How does a small protein hold on to a surface where greasy side chains, charges and bare backbone lie side by side? The hydrophobic groups need covering, while any polar group taken away from water needs a new partner. That was the problem posed by our target, an archaeal NusA-like transcription termination signal-binding factor.

The target sequence: MIRKLVFQDIQYINLFERVTRARPSDCFTYGIFLIFIVQEDQLSRAIGQHGVNAKKLSAVLNRRVKVISYNGNEVEFIHSIISPVRVKEVKVENGVVSIRAGPQSKALIIGKNSSRLKELKNILERYFKIDMIRVM

The starting design, a 75-residue minibinder: DDENRIKFLFKNEKDLSSFIKIVGELFGNSGVDFELEITELPDGRLDVIAVKKSGDVKKFRKLVKKAYREFKASQ

The predicted pose of the binder on its target:
């Protein structure tokens, strides 16, 4: 697995640690969100009571911030990335991610010119083998 | 392009994280943009390549090597 961090990501990770006392392993954009990945056992500390740390980070960075973890459960990870968009079902089988959603959620997941879907695929490729994403 | 790339080997994620923290501190207003390419080896060690994307190559090399020296001194 090859992971890339650009300098701006490094700056975001360092700031995140100063605010939260938790150090993210990864950082990337999804839609309007800047998403930080922390170890599952640090997630509560990173978010803070009533989301106070996420709110502080959002204010300092002038970005919408989301803090999530990956524990090896691909379906949970996908749900955490696309939240708060609700879907009927997520399956991951043989490199294919299948997302079943109603019309409004489907449009949000795909995005204009499939832009959101491309972002999602790029993120998931960091964590597990993926050939395609189908939204049904 | 050897002078735009510098390789390091780290024992684990904790060590890499310490190095990355120092890199962020040193490169603040440097005018140099770069990325780190991080490959996990079979034995759990991390092969890291710092790749300059823009800015002065001598400054890039100086600051990356300085970050590594500070990391080693902190061990």
């Amino acid at each position: 697995m090859i992971r890339k961090l650009v300098f701006q990501d490094i700056q975001y990770i360092n700031l995140f640690e100063r605010v939260t006392r938790a150090r993210p392993s990864d950082c990337f954009t999804y839609g309007i969100f800047l998403i930080f990945i922390v170890q599952e056992d640090q997630l509560s500390r990173a978010i803070g009571q009533h989301g106070v740390n996420a709110k502080k980070l959002s204010a300092v960075l002038n970005r919408r911030v989301k803090v999530i973890s990956y524990n090896g459960n691909e379906v949970e990870f996908i749900h955490s990335i696309i939240s708060p968009v609700r879907v009927k079902e997520v399956k991951v089988e043989n490199g294919v991610v299948s997302i079943r959603a109603g019309p409004q959620s489907k449009a949000l997941i795909i995005g204009k010119n499939s832009s959101r879907l491309k972002e999602l695929k790029n993120i998931l490729e960091r964590y597990f083998k993926i050939d395609m994403i189908r939204v049904m | 392009d050897d002078e735009n790339r510098i390789k390091f080997l780290f024992k684990n994620e904790k060590d890499l994280s310490s190095f990355i923290k120092i890199v962020g501190e040193l490169f603040g207003n440097s005018g140099v943009d770069f990325e780190l390419e991080i490959t996990e080896l079979p034995d759990g060690r991390l092969d890291v390549i710092a790749v300059k994307k823009s800015g002065d190559v001598k400054k890039f090399r100086k600051l990356v090597k300085k970050a590594y020296r500070e990391f080693k001194a902190s061990q």

Every structure and outcome here was computed, and reflects a model's picture of the interface rather than an experiment.

At the start, the binder's second strand paired with the target's first, with binder F34, L36 and I38 making backbone hydrogen bonds to target F7, L5 and R3, respectively. The binder's first helix lay alongside, reaching target R3, F7, I10, N14 and R23. Each step made one or more replacements in the parent, the best design up to that point.

## Step 1: positions 27 and 38

The replacements F to S at position 27 and I to L at position 38 together came out behind in the prediction. Binder F27, in the helix, had rested against target F7, and I38, in the strand, against target R3 and L5. The variant could not be placed with confidence. Losing an aromatic ring or reshaping the strand side chain might each have hurt, but the two could not be separated.

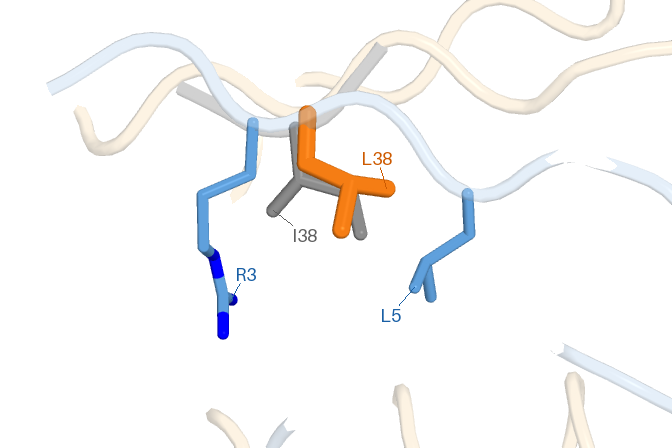
I to L at position 38 near target R3 and L5, with the old side chain gray, the new one orange and target residues blue. Here and below, any dashes link polar atoms that lie close in one sampled model; only those that persist from model to model count as bonds in the text.

## Step 2: position 35

With E to I at position 35, predicted affinity stayed about level. This strand glutamate had formed a salt bridge with target K4 and leaned on target V6. Isoleucine packed against both, so the charge pair seemed dispensable. The starting design remained the parent.

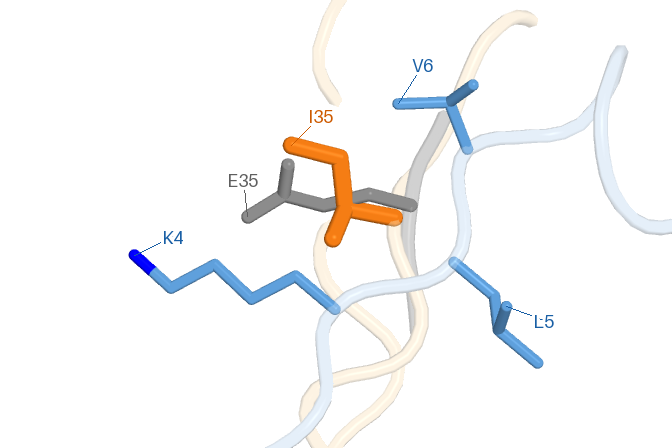
E to I at position 35, with target K4, L5 and V6.

## Step 3: position 36

After L to W at position 36, the modelled interface deteriorated sharply. Leucine had sat in the middle of the paired strand, bonded through its backbone to target L5 and packed against target I10. Tryptophan gave no reliable binding arrangement, probably because its double ring was too large for that space.

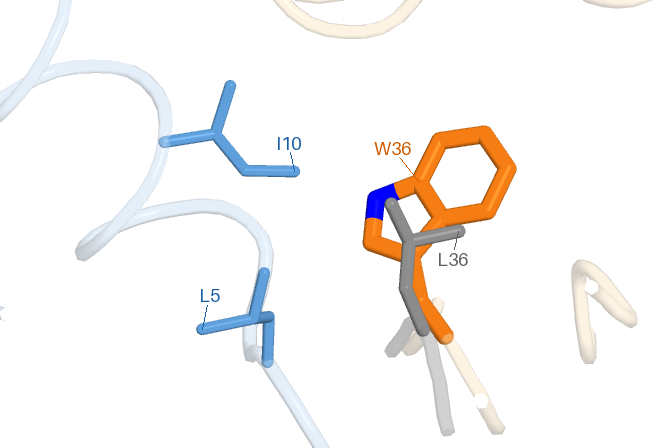
L to W at position 36, beside target L5 and I10.

## Step 4: position 36

L to E at position 36 made the design far less likely to bind, by the model. Again there was no trustworthy structure of the complex. Glutamate is much closer to leucine in size, so the likely trouble was a charge stripped of water beside the hydrophobic target I10.

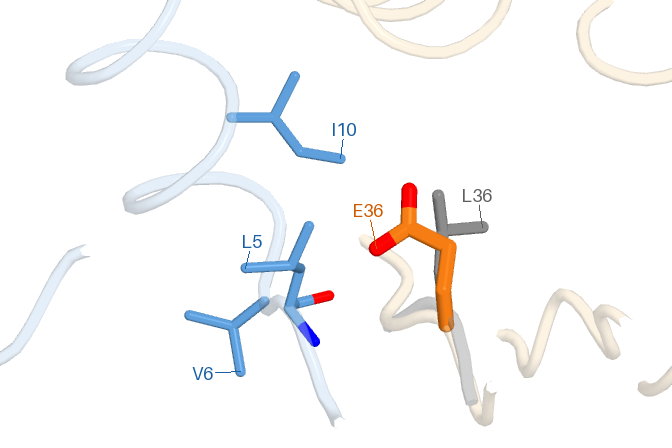
L to E at position 36, laid onto the parent's pose, with target L5, V6 and I10.

## Step 5: position 17

S to G at position 17 came out ahead in the prediction. This helix serine had made hydrogen bonds to target R23, one involving backbone, whereas glycine only grazed it. The backbone hydrogen bond to target N14 passed from binder K21 to I20, and binder E35 lost its salt bridge. Those losses hardly explained a gain, though removing the side chain may have let the helix settle more comfortably. This design became the parent.

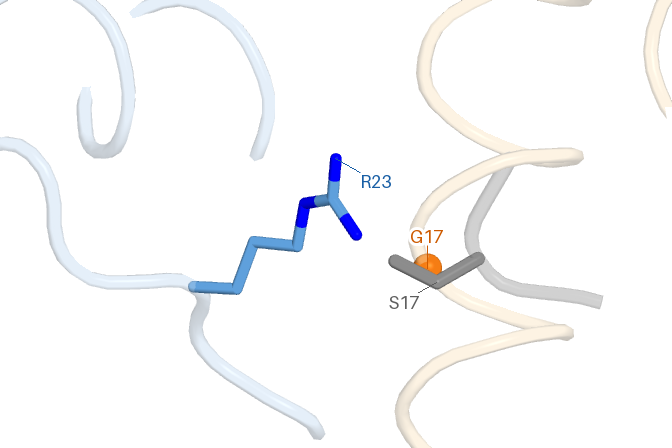
S to G at position 17, next to target R23.

## Step 6: position 36

The variant with L to Y at position 36 was expected to be a much weaker binder. Leucine's contacts with target L5 and I10 gave way to an uncertain placement. As with tryptophan, a rigid aromatic ring was probably too much for this site.

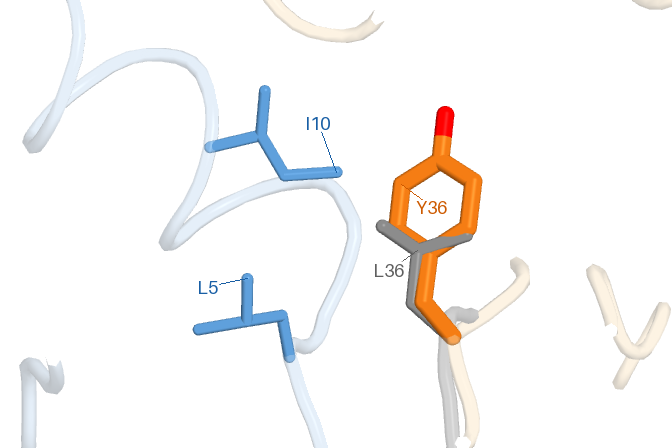
L to Y at position 36, near target L5 and I10.

## Step 7: position 13

E to Q at position 13 left the modelled interface about as good as before. The salt bridge from this helix position to target R3 became a hydrogen bond, and binder E35 regained its bridge to target K4. A neutral polar partner apparently served the arginine adequately. The parent kept its glutamate.

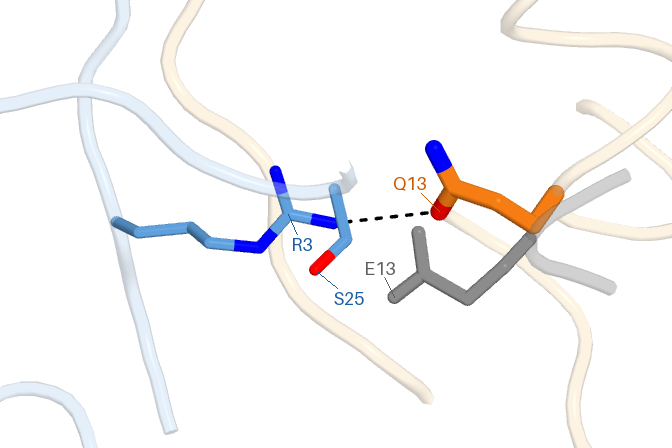
E to Q at position 13, with target R3 and S25.

## Step 8: position 38

Predicted affinity fell steeply with I to A at position 38. Isoleucine had covered target L5 and part of R3 while bonding to the R3 backbone; with alanine, the model found no convincing fit. Alanine can make the same backbone bond, which suggested that the side chain's bulk, or its preference for strands, held this stretch in place.

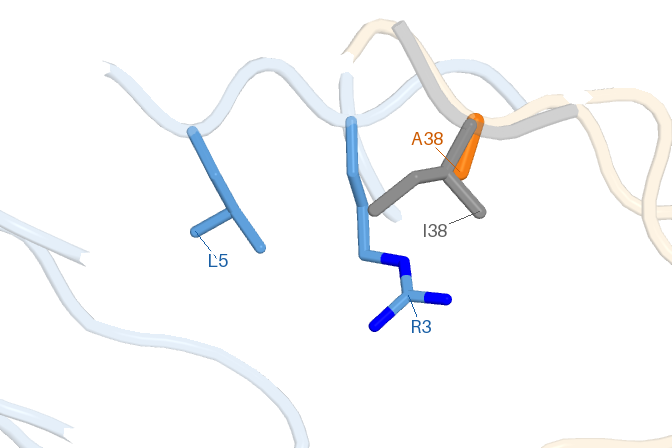
I to A at position 38, facing target R3 and L5.

## Step 9: position 21

K to Q at position 21 finished roughly even with the parent in the prediction. The helix lysine had only brushed target N14, E17 and R23, and glutamine brushed N14 alone. There seemed to have been little to lose, and the lysine stayed.

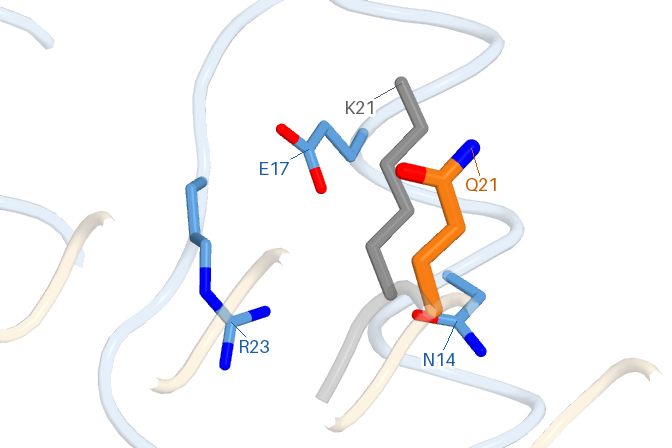
K to Q at position 21, with target N14, E17 and R23.

## Step 10: position 35

E to D at position 35 yielded a design less likely to bind, by the model. The parent's glutamate packed on target V6. Aspartate did too, and added packing and a salt bridge with target K4, so the contacts did not account for the decline. Aspartate's poor suitability for strands may have outweighed an exposed charge pair.

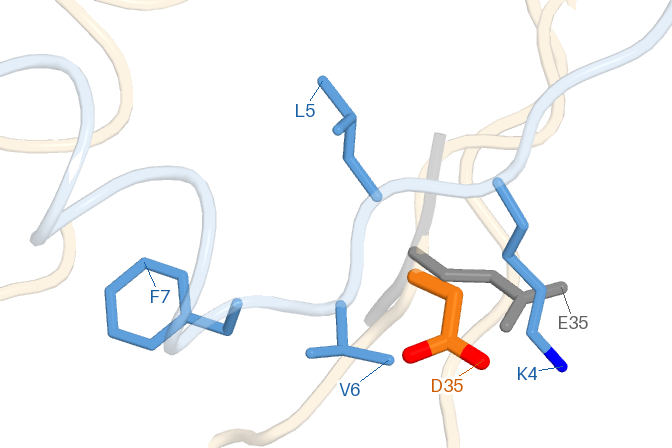
E to D at position 35, alongside target K4, L5, V6 and F7.

## Step 11: position 17

The modelled interface deteriorated with G to E at position 17. Glutamate might seem a natural partner for target R23, but like glycine it made only glancing contact. Binder K21 recovered its bond to target N14, and binder E35 its bridge to target K4, without making up the difference. As the serine result had hinted, a side chain here seemed to be a burden.

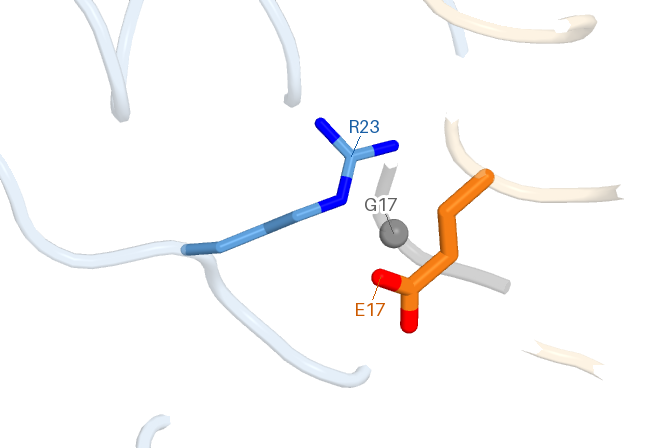
G to E at position 17, beside target R23.

## Step 12: position 35

With E to A at position 35, predicted affinity rose. Glutamate had touched target V6, and alanine touched both V6 and K4, although binder E37 lost its contact with K4. Since isoleucine had made no difference and aspartate had done worse, a small uncharged group may simply have let the strands pair most easily. Alanine joined G17 in the new parent.

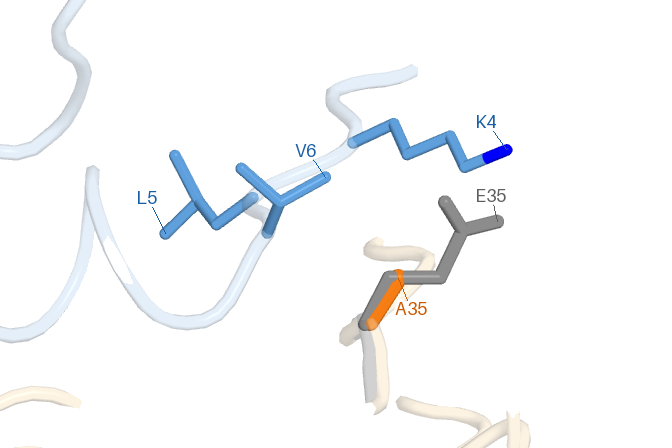
E to A at position 35, with target K4, L5 and V6.

## Step 13: positions 21 and 40

K to E at position 21, combined with E to L at position 40, came out far behind in the prediction. Binder K21 had been in light contact with target N14, and binder E40 had extended the strand pairing to target M1. The variant had no dependable pose. A new negative charge near target E17, a disturbed strand end, or both could have been responsible.

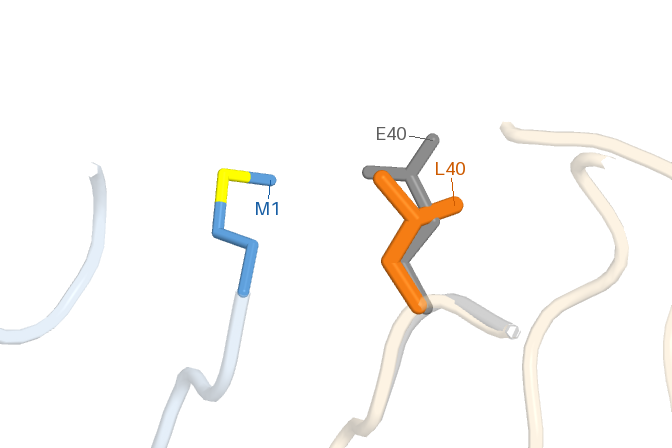
E to L at position 40, laid onto the parent's pose, near target M1.

## Step 14: positions 21 and 36

K to R at position 21 and L to V at position 36 gave what was expected to be a stronger binder. Where lysine had skimmed target N14, arginine made a hydrogen bond to it involving backbone and a salt bridge to target E17, though it also approached the like charge of target R23. Valine, a good strand former, kept the backbone bond to target L5 but gave up leucine's packing on I10.

Elsewhere, binder G17 gained a backbone hydrogen bond to target R23, and binder E37 met target K4 again. Binder I20 lost its bond to target N14, and binder V23 its contact with target I10. Neither replacement could take the credit alone, and both were carried forward.

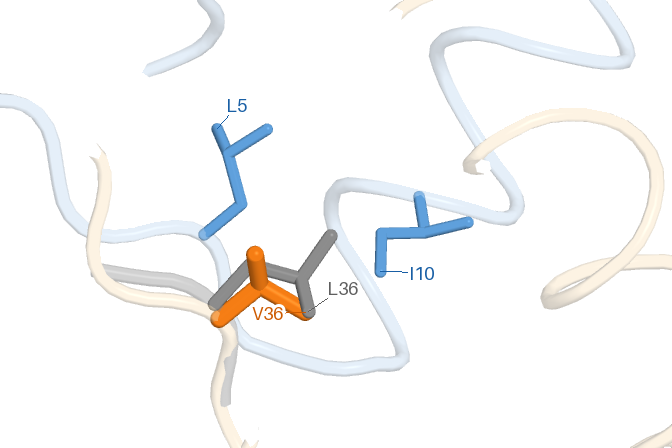
L to V at position 36, with target L5 and I10.

## Step 15: position 34

The modelled interface improved with F to M at position 34. Phenylalanine, in the strand, had packed on target F7 and I10. Methionine kept the backbone bond and packing with F7 but let go of I10. Binder V36 now packed on target L5 and I10, while binder A35 slipped off target K4. The flexible methionine may have made room for its neighbour to seat properly. This became the parent.

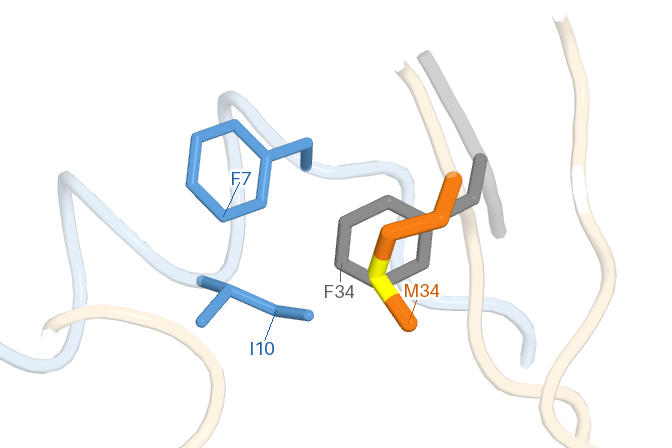
F to M at position 34, near target F7 and I10.

## Step 16: positions 13 and 27

Together, E to Y at position 13 and F to Y at position 27 sent predicted affinity far down. Binder E13 had paired with target R3, and binder F27 had packed on target F7; afterwards the binder's position was uncertain. One replacement swapped a charge for a bulky ring, and the other added a hydroxyl at a hydrophobic contact. Either could have done the damage.

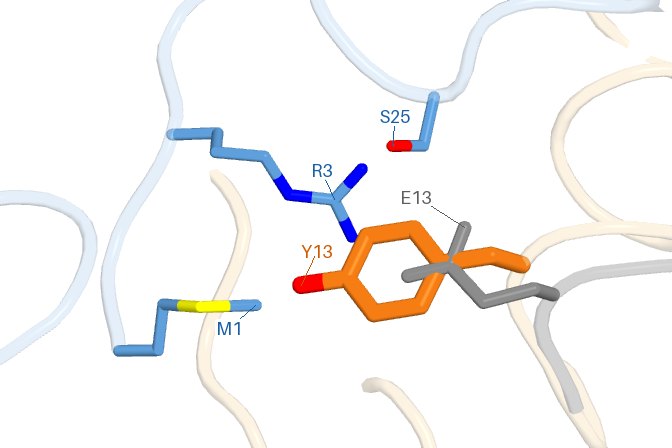
E to Y at position 13, laid onto the parent's pose, with target M1, R3 and S25.

## Step 17: position 17

G to W at position 17 was much less likely to bind, by the model. Tryptophan reached target L5, I13 and S25, but glycine's backbone bond to target R23 disappeared. In the strand, binder A35 came off target V6 and binder V36 off target L5. The ring appeared to act as a wedge, consistent with glycine having beaten both serine and glutamate.

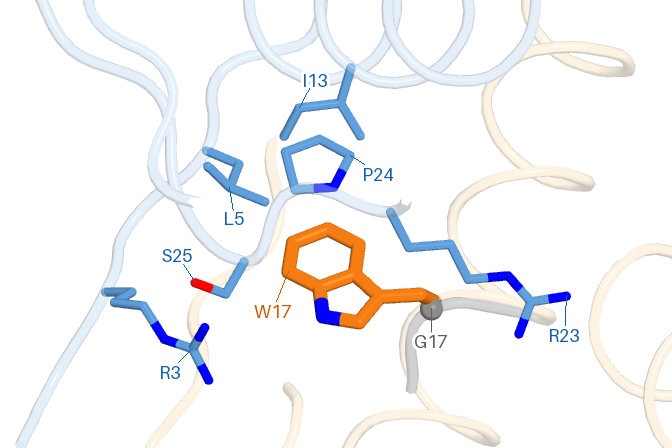
R3, L5, I13, R23, P24 and S25 of the target, around the replacement G to W at position 17.

## Step 18: position 21

R to I at position 21 came out behind in the prediction. Isoleucine kept the bond to target N14 and packed on target I13, E17 and R23, but could not form arginine's salt bridge to E17. Binder E13, S18 and I20 picked up contacts, while G17 lost its bond to target R23, and A35 and V36 lost packing on target V6 and L5. The added hydrophobic contact apparently did not repay those losses.

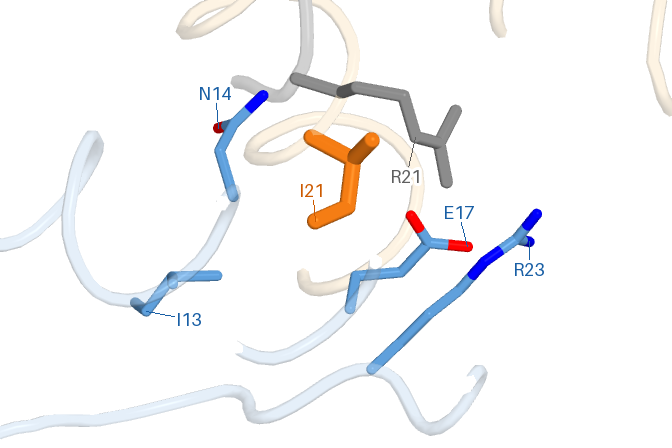
R to I at position 21, with target I13, N14, E17 and R23.

## What this target wants

The best design overall came from step 15 and carried G17, R21, M34, A35 and V36. It came out far ahead of the start in the prediction, with a confidently modelled interface.

Its sequence: DDENRIKFLFKNEKDLGSFIRIVGELFGNSGVDMAVEITELPDGRLDVIAVKKSGDVKKFRKLVKKAYREFKASQ

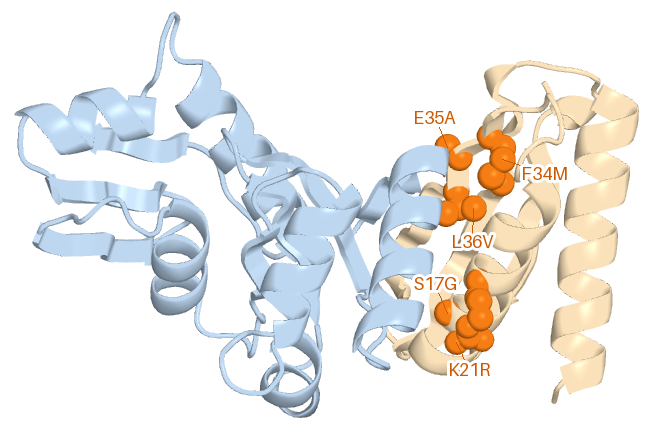
The whole final complex, with the target pale blue, the binder pale orange and side chains that differ from the start as orange spheres.

The predictions favored a binder strand whose positions 34, 36, 38 and 40 paired with the backbone of target F7, L5, R3 and M1. Its side chains did best as flexible methionine at 34, a modest aliphatic residue at 36, isoleucine at 38 and small, neutral alanine at 35. On the binder's helix, the model favored glycine at 17, beside target R23, and arginine at 21, reaching target N14 and E17. Either glutamate or glutamine at 13 suited target R3. Binder I20 and F27 covered target I10 and F7, though neither was tested alone.

The predictions argued against large rings or a negative charge at binder positions 17 and 36, shrinking 38 to alanine, aspartate at 35, and trading arginine for isoleucine at 21. Above all, they appeared to reward a close fit of strand and helix, and to discount new contacts that came at its expense.